# Fitting a minibinder to the loops of an Asgard flavodoxin-like domain

The starting design is a 64-residue helical minibinder that lies across surface loops of its target, a flavodoxin-like domain-containing protein from the Asgard group. All structures and binding outcomes described here are computed, not measured.

Target sequence: MKRALVLYHSLFGNTKTVAMSLARGIEELGIEVDCMSIGEVDINEIPKHDLIAIGSPTHMIRPSKEMKEFLNQLRNIELRGLFGFSFDTRNESRMNKRSLLVLENSAARSIEGMMKRLKMKIIKPRVSSIVHGREGPLDIGAEEKFHQIGREIGTILTN

Starting binder: MIYNPDMTQEELLEVAKGFNKEQRKELFKEIFKDDAEYESEETIEDAFEFFDKLLLALLKKKGY

Structure prediction before any mutation:
Amino acid sequence: MKRALVLYHSLFGNTKTVAMSLARGIEELGIEVDCMSIGEVDINEIPKHDLIAIGSPTHMIRPSKEMKEFLNQLRNIELRGLFGFSFDTRNESRMNKRSLLVLENSAARSIEGMMKRLKMKIIKPRVSSIVHGREGPLDIGAEEKFHQIGREIGTILTN
Amino acid sequence: MIYNPDMTQEELLEVAKGFNKEQRKELFKEIFKDDAEYESEETIEDAFEFFDKLLLALLKKKGY
């Protein structure tokens, strides 16, 4: 049986919300899914999954501090060949009329970069979700979008 | 003020041509002024160092 792990760091609940939507979508394909904060995960359990999804808020084009520390821990873990997926939540104000240097850099890009350095297989391209203001709410439709992505990931894992 | 949120990457590189690190940090803070108001200095410094590496590489590629 395939197993998925969805990990997140979340300050105001927005990243947690989309992580849970993603997990529900994957679970609908009969896959065993664990969804938890990076502060709760046992590092030794991570390699026992077939897919690792990781999400973080974006803080000024970077992952949160907590996510950066977690990614450094992953450097010592054998994840070669496992599927990876990354996502982030970020402020809407920078999505318009900015340079590609700003638009292309996100927490999800950093997470995806680490997954590639660990020789993981990126199952789908990274996804960002918009947060209105500092604390939310999520952009309308974000939960459904992540639920659908979860179903797509689950389909890939079951084929 | 020389930064404009409608700038292309090319225009941003032209503005930053010849800037020292302090000027590049001020440019960074202007780009992210709304976020910088709410973030710790540690977060701001990490983000700036990452941004500055990318900016310098792009400037060097252009011959600036």

The binder's Phe28, Phe32, Ile44 and Ala47 gather around the target's Met60, while its acidic side chains pair with the target's Arg62, Lys65, Lys68 and Arg94. Each variant is built on, and compared with, the best design so far, called the reference.

## Around the target's Met60 loop

The first variant combines Glu42→Tyr, Ala47→Asp and Phe50→Leu. Glu42 forms a salt bridge with the target's Lys65, Ala47 rests on its Met60, and Phe50 meets its Ile61, Arg62 and Asn105. The result is a predicted loss, with no reliable placement of the binder. The broken ion pair, the charge beside methionine and the missing ring are all plausible causes.

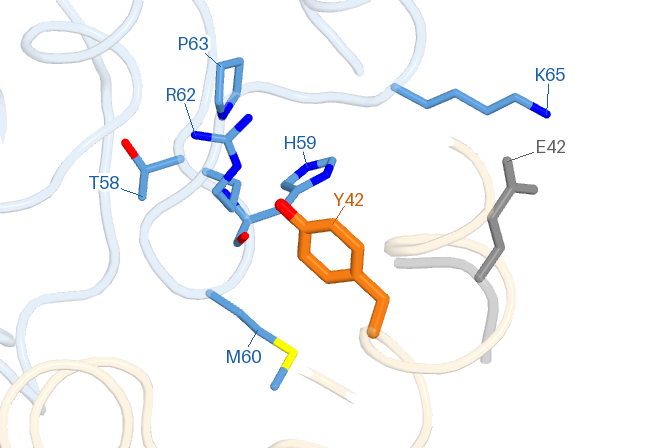
Glu42→Tyr laid onto the earlier pose near the target's His59, Met60 and Lys65, with the old side chain gray, the new one orange and target residues blue. Dashes in these pictures mark polar contacts in a single prediction; the text counts only contacts that most of the models share.

Next come Pro5→Tyr, Asp35→Glu and Ala47→Trp. Pro5 grazes the target's Asn96 and Lys97, Asp35 touches its Met60 and pairs with its Arg94, and Ala47 lies against Met60. This variant is predicted to bind worse, and its pose is uncertain. Tryptophan may be too bulky for alanine's spot, though no change is isolated.

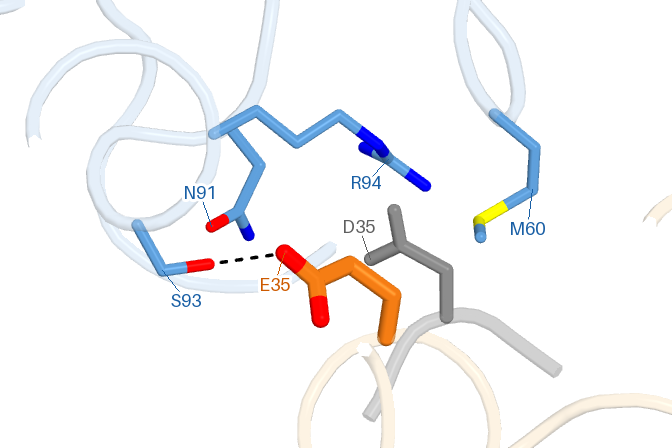
Asp35→Glu beside the target's Met60, Asn91 and Arg94.

Tyr3→Trp, Glu39→Asp and Phe50→Val arrive together. Tyr3 has no lasting contact, Glu39 leans on the target's His59 and Met60, and Phe50 covers its Ile61, Arg62 and Asn105. Predicted binding is weaker, without a dependable pose. Shortening two contacting side chains may leave gaps.

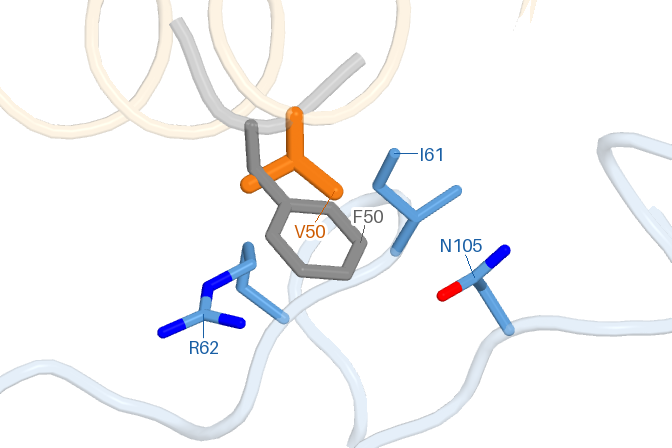
Phe50→Val near the target's Ile61, Arg62 and Asn105.

Ala36→Phe and Ile44→Leu alter two neighbors of the target's Met60, which Ala36 brushes and Ile44 presses against. The pair is predicted to diminish binding. No clear pose emerges, so crowding around the methionine is only a guess.

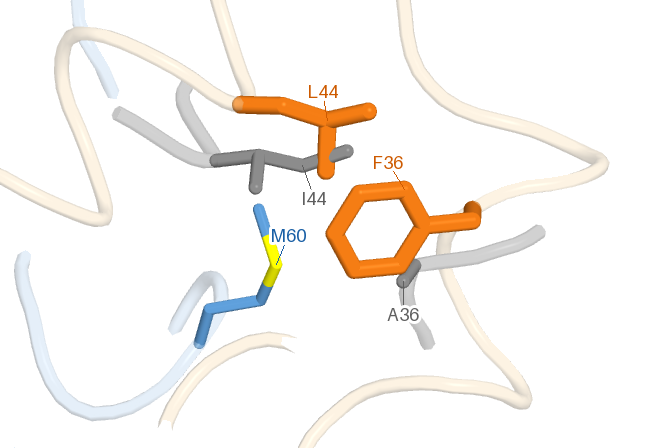
Ile44→Leu and Ala36→Phe around the target's Met60.

Thr8→Pro changes a binder loop residue with no steady partner on the target. Predicted binding is about the same. The pose is uncertain, leaving no contacts to interpret.

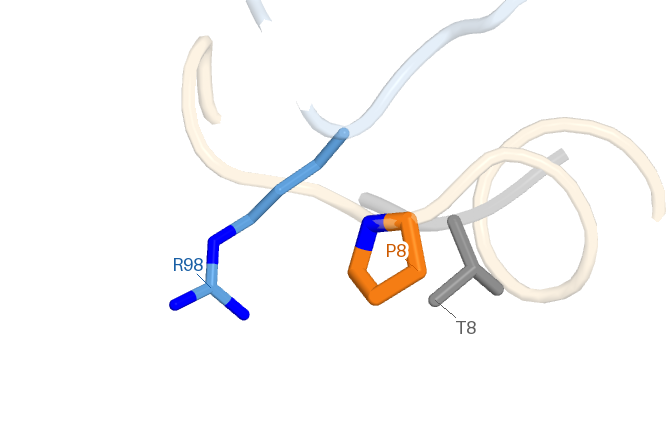
Thr8→Pro near the target's Arg98.

Ala36→Pro replaces the alanine that skims the target's Met60. Predicted binding holds level. Proline reaches the target's Asn91 and Arg134, with a backbone hydrogen bond to the latter, and binder Asp34 pairs with target Lys97. The salt bridge from binder Asp35 to target Arg94 disappears, so gains and losses may cancel.

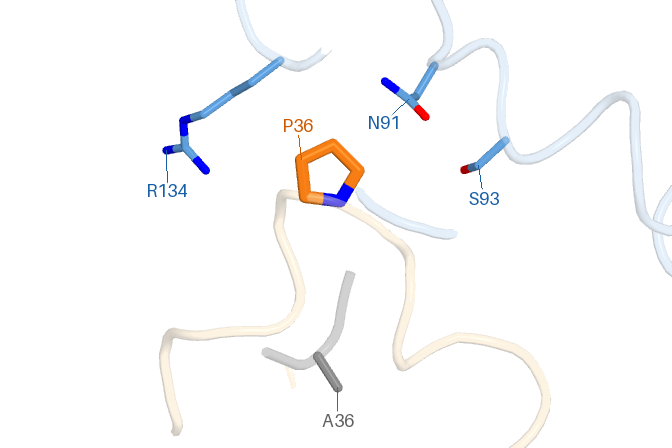
Ala36→Pro, with the old binder laid onto the new pose, near the target's Asn91, Ser93 and Arg134.

## The Ile61 and Arg62 surface

Phe50→Gln acts alone on the ring that spans the target's Ile61, Arg62 and Asn105. The variant is predicted to bind more weakly and finds no convincing pose. A flat ring can cover both isoleucine and the side of an arginine, which flexible, polar glutamine probably cannot.

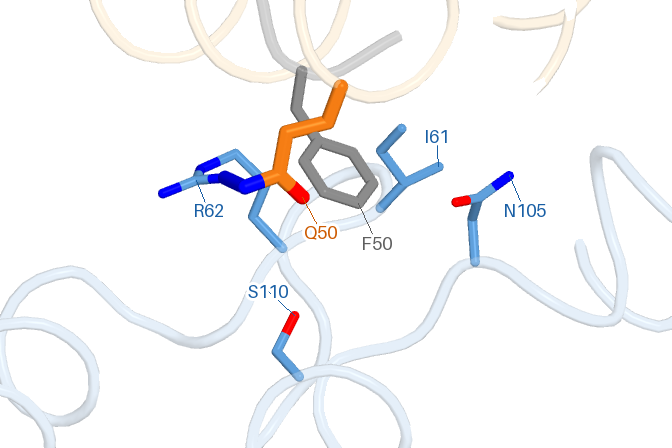
Phe50→Gln facing the target's Ile61, Arg62 and Asn105.

Phe50→Tyr revisits that site, together with Leu54→Phe at a residue just within reach of the target's Asn105. There is no real change in predicted binding. Tyr50 keeps the target's Ile61 and Arg62, and Phe54 finds its Arg109. Alongside the leucine, valine and glutamine variants, this suggests that position 50 needs an aromatic ring.

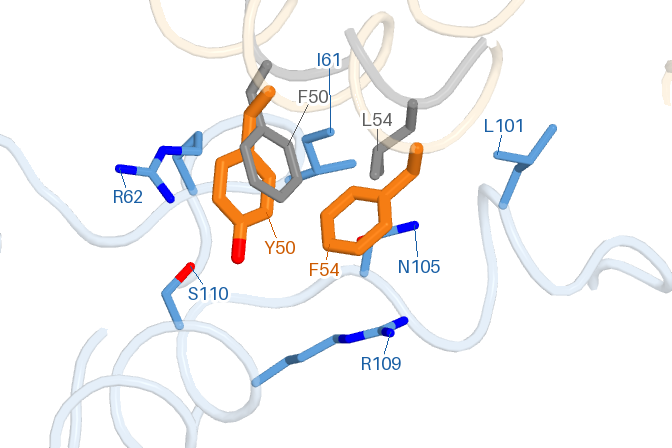
Phe50→Tyr and Leu54→Phe near the target's Ile61, Arg62, Asn105 and Arg109.

Phe51→Met swaps the neighboring ring, which touches the target's Ile61 and Leu101. Predicted binding stays much as it was. Methionine keeps both contacts, so a sizeable nonpolar side chain seems sufficient here.

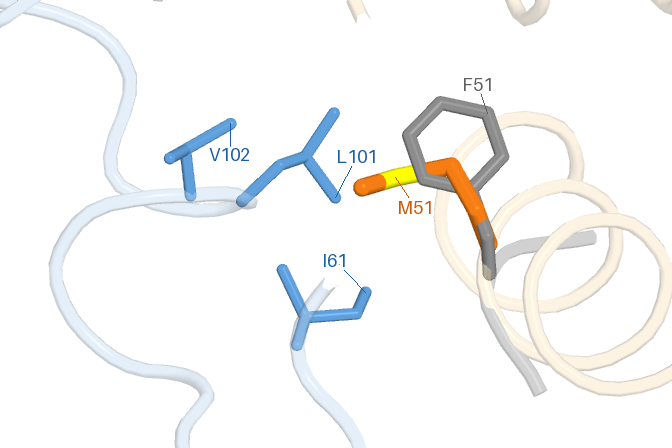
Phe51→Met beside the target's Ile61, Leu101 and Val102.

## Between His59 and Arg94

Asp35→Glu returns, now with Glu39→Gln. Asp35 touches the target's Met60 and pairs with its Arg94, while Glu39 lies along its His59 and Met60. This brings a predicted gain, and the variant becomes the reference. Glu35 gives up the salt bridge and hydrogen-bonds to the Met60 backbone, Gln39 keeps both neighbors, and binder Tyr38 gains a hydrogen bond to target Asn91. Glutamate's extra reach may help, but it also appeared in a predicted loss, and the credit here belongs to the pair.

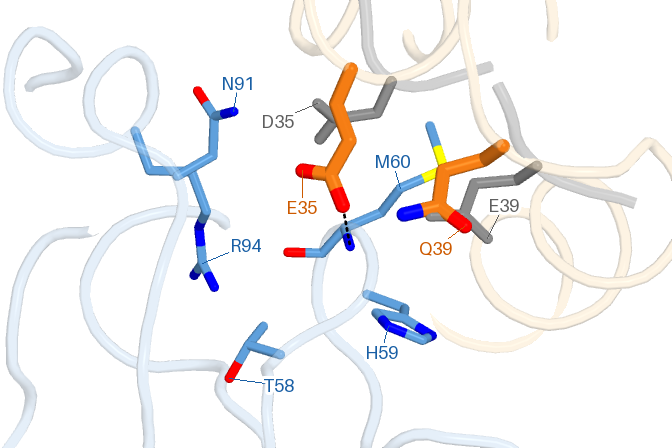
Asp35→Glu and Glu39→Gln near the target's His59, Met60, Asn91 and Arg94.

The following variant carries Tyr3→Phe, Phe19→Met and Asp34→Glu. Tyr3 and Asp34 lightly touch the target's Lys97 and Ser93, respectively, and Phe19 has no stable contact. It is predicted to bind more tightly, so all three changes are kept. The pose shifts: Phe3 settles against the target's Arg94, binder Leu12 meets target Leu100, and binder Gln9 moves its hydrogen bond from the backbone of target Leu101 to that of Ser99. Met19 and Glu34 make no steady contact, so the benefit may come from this overall reseating.

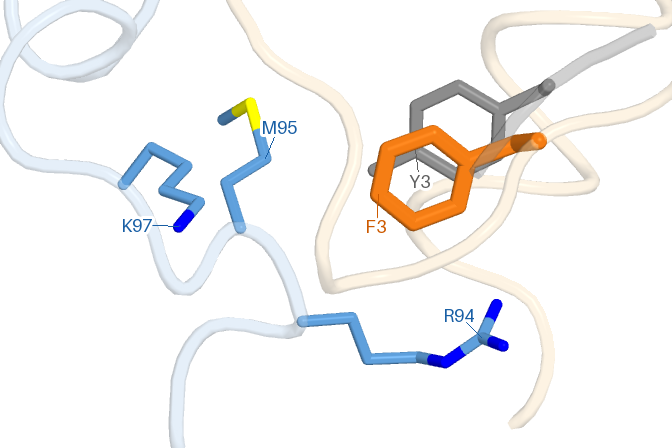
Tyr3→Phe near the target's Arg94, Met95 and Lys97.

Phe3→Leu, Pro5→Lys and Ile44→Val come next. Phe3 rests on the target's Arg94, Pro5 shares a backbone hydrogen bond with its Asn96, and Ile44 touches its Met60. Predicted binding is essentially unchanged. Leu3 moves to the target's Met95, the Lys5 backbone bonds to its Asn96 and Ser99, and Val44 retains Met60. Each replacement finds a comparable role, which may explain the tie.

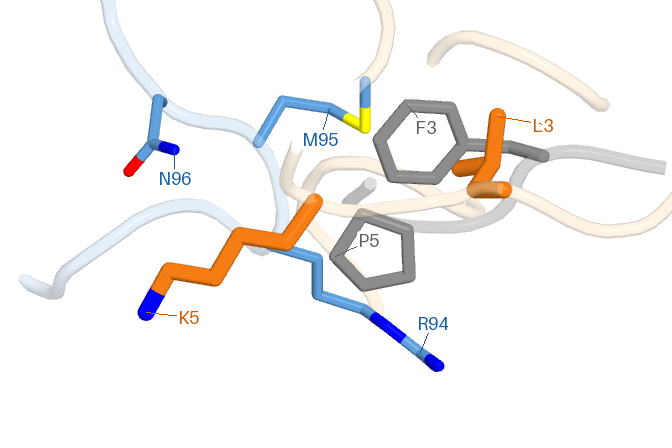
Pro5→Lys and Phe3→Leu along the target's Arg94, Met95 and Asn96.

## The Ser99 to Leu103 helix and its surroundings

Thr8→Trp enlarges a residue that now grazes the target's Lys97 and Leu100. The outcome is a predicted loss. Tryptophan only brushes the target's Arg98, binder Gln9 switches its hydrogen bond back to target Leu101, and target Leu103 trades binder Phe51 and Leu54 for Ile31 and Phe32. The large ring seems to disturb the fit while adding little.

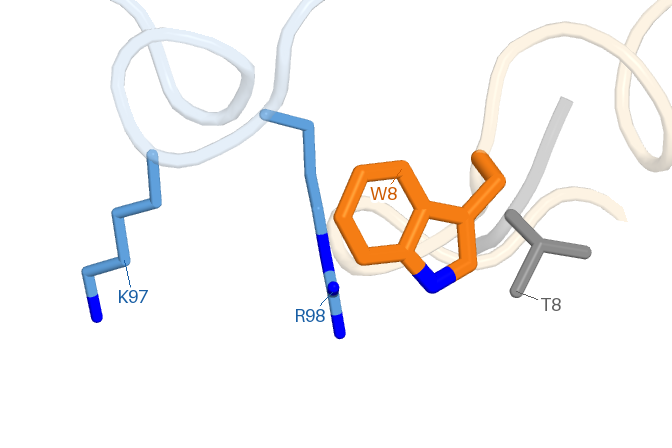
Thr8→Trp beside the target's Lys97 and Arg98.

Gln9→Lys is paired with Leu12→Met. Gln9 hydrogen-bonds to the target's Ser99 backbone, and both old residues touch its Leu100. This variant is predicted to bind worse. Lys9 keeps Leu100 but loses the hydrogen bond, Met12 hardly reaches Ser99, and binder Phe51 and Leu54 leave target Leu103. A positive charge may be a poor match for this leucine-rich patch flanked by basic residues.

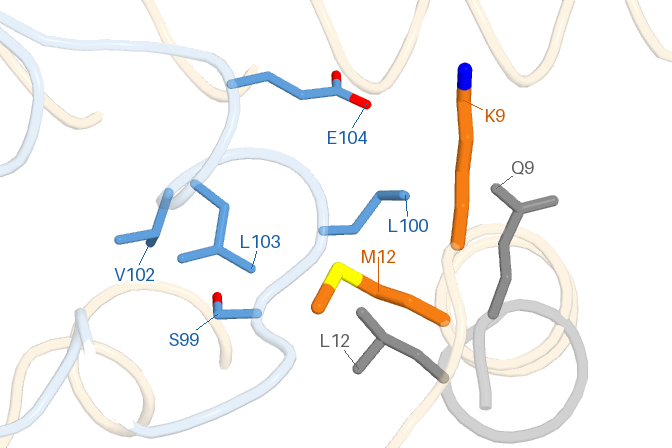
Gln9→Lys and Leu12→Met along the target's Ser99, Leu100, Val102 and Leu103.

Back at the target's Met60, Ala47→Gly removes the methyl group resting against it. This is predicted to boost binding and gives a new reference. Glycine only skims the target's Met60, Ile61 and Arg62, but binder Phe28 gains target Ile61, Glu30 pairs with target Arg94, and the Met7 backbone bonds to target Ser99. Glycine usually costs helix stability, yet here it may let the surfaces nestle closer. That would fit the predicted losses of the variants carrying aspartate or tryptophan at this position.

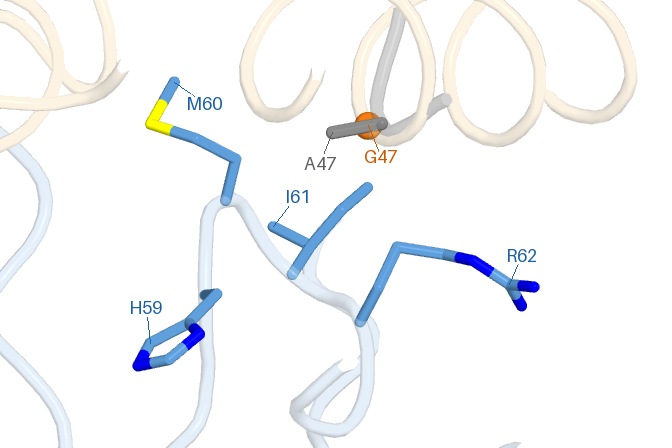
Ala47→Gly next to the target's His59, Met60, Ile61 and Arg62.

Leu55→Pro replaces a helical residue that touches the target's Leu103. Predicted binding remains about level. Proline makes no steady contact, and binder Phe51 and Leu54 also lose Leu103. New contacts from binder Asp6 and Met7 to the target's Asn96 and Met95 may compensate.

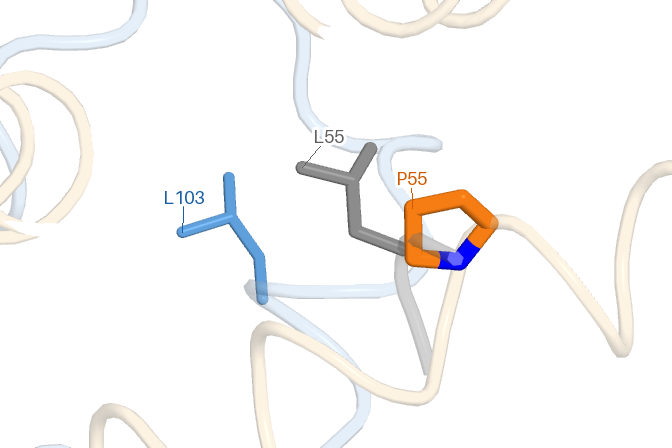
Leu55→Pro near the target's Leu103.

Gln9→Leu comes with Leu56→Glu. Gln9 hydrogen-bonds to the backbone of the target's Ser99 and Leu100, while Leu56 has no regular partner. Predicted binding is stronger, and this becomes the reference. Leu9 nestles among the target's Ser99, Leu100, Val102 and Leu103, and its own backbone bonds to Ser99. Glu56 stays clear of the target, so nonpolar burial at position 9 is the likelier explanation, though it is not tested alone.

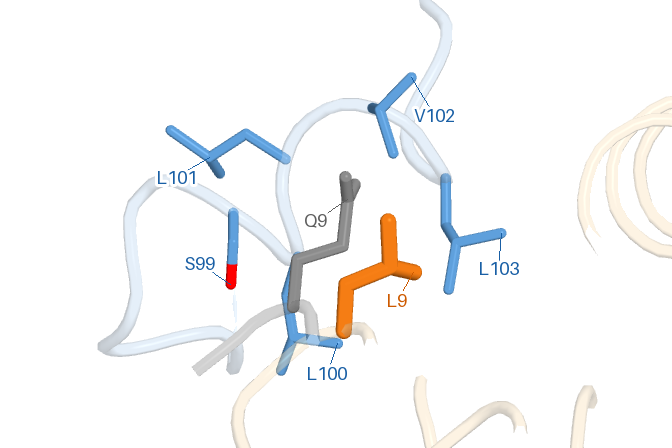
Gln9→Leu among the target's Ser99, Leu100, Val102 and Leu103.

Glu10→Asp and Glu37→Lys change two residues without steady target contacts. Predicted binding barely moves. Neither replacement engages the target, which probably explains why even a charge reversal is tolerated.

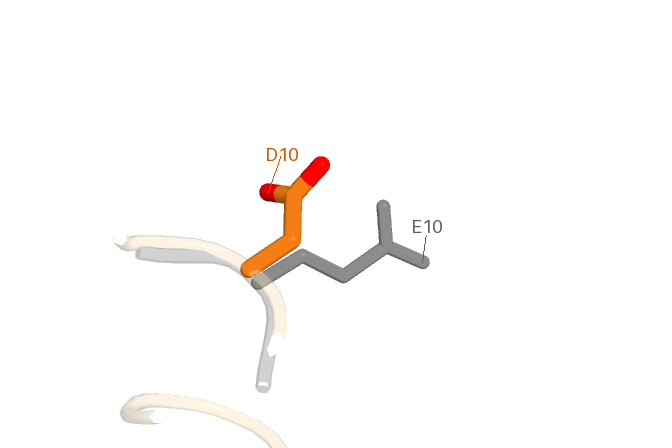
Glu10→Asp, with no target residue close enough to be drawn.

## The whole interface

The best design carries Tyr3→Phe, Gln9→Leu, Phe19→Met, Asp34→Glu, Asp35→Glu, Glu39→Gln, Ala47→Gly and Leu56→Glu. It is predicted to bind far better than the starting design, with a confidently modelled interface.

Final binder: MIFNPDMTLEELLEVAKGMNKEQRKELFKEIFKEEAEYQSEETIEDGFEFFDKLLEALLKKKGY

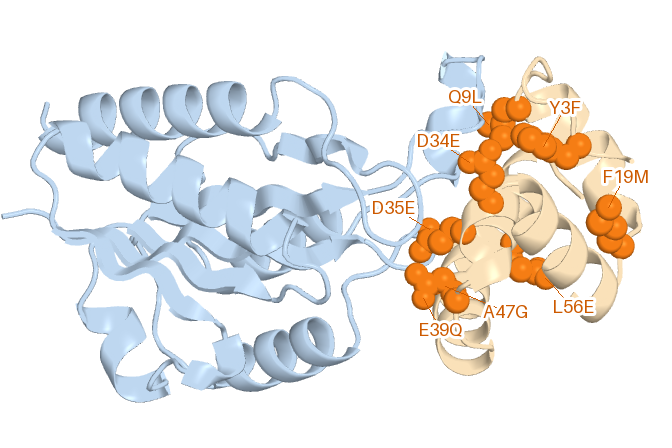
The final complex, with the target pale blue, the binder pale orange and side chains that differ from the start as orange spheres.

The predictions favor a snug fit at two nonpolar patches. The target's Met60 and Ile61 suit the binder's Phe28 and Phe32, with Ile44 against Met60, glycine leaving room at 47, and an aromatic ring at 50 over the adjacent Arg62. The target's Leu100 to Leu103 stretch suits binder leucines at 9 and 12, backed by nonpolar side chains at 51, 54 and 58.

Around these patches, the favored binder has Glu35 and Gln39 along the target's His59 and Met60, Tyr38 bonded to its Asn91, and Phe3 against its Arg94. Binder Glu30 also pairs with Arg94, and Asp46 with the target's Arg62 and Lys68.

The predictions argue most directly against glutamine at binder position 50 and tryptophan at 8. With less certainty, since these came with other changes, they also disfavor leucine or valine at 50, bulk or charge at 47, phenylalanine at 36 and lysine at 9.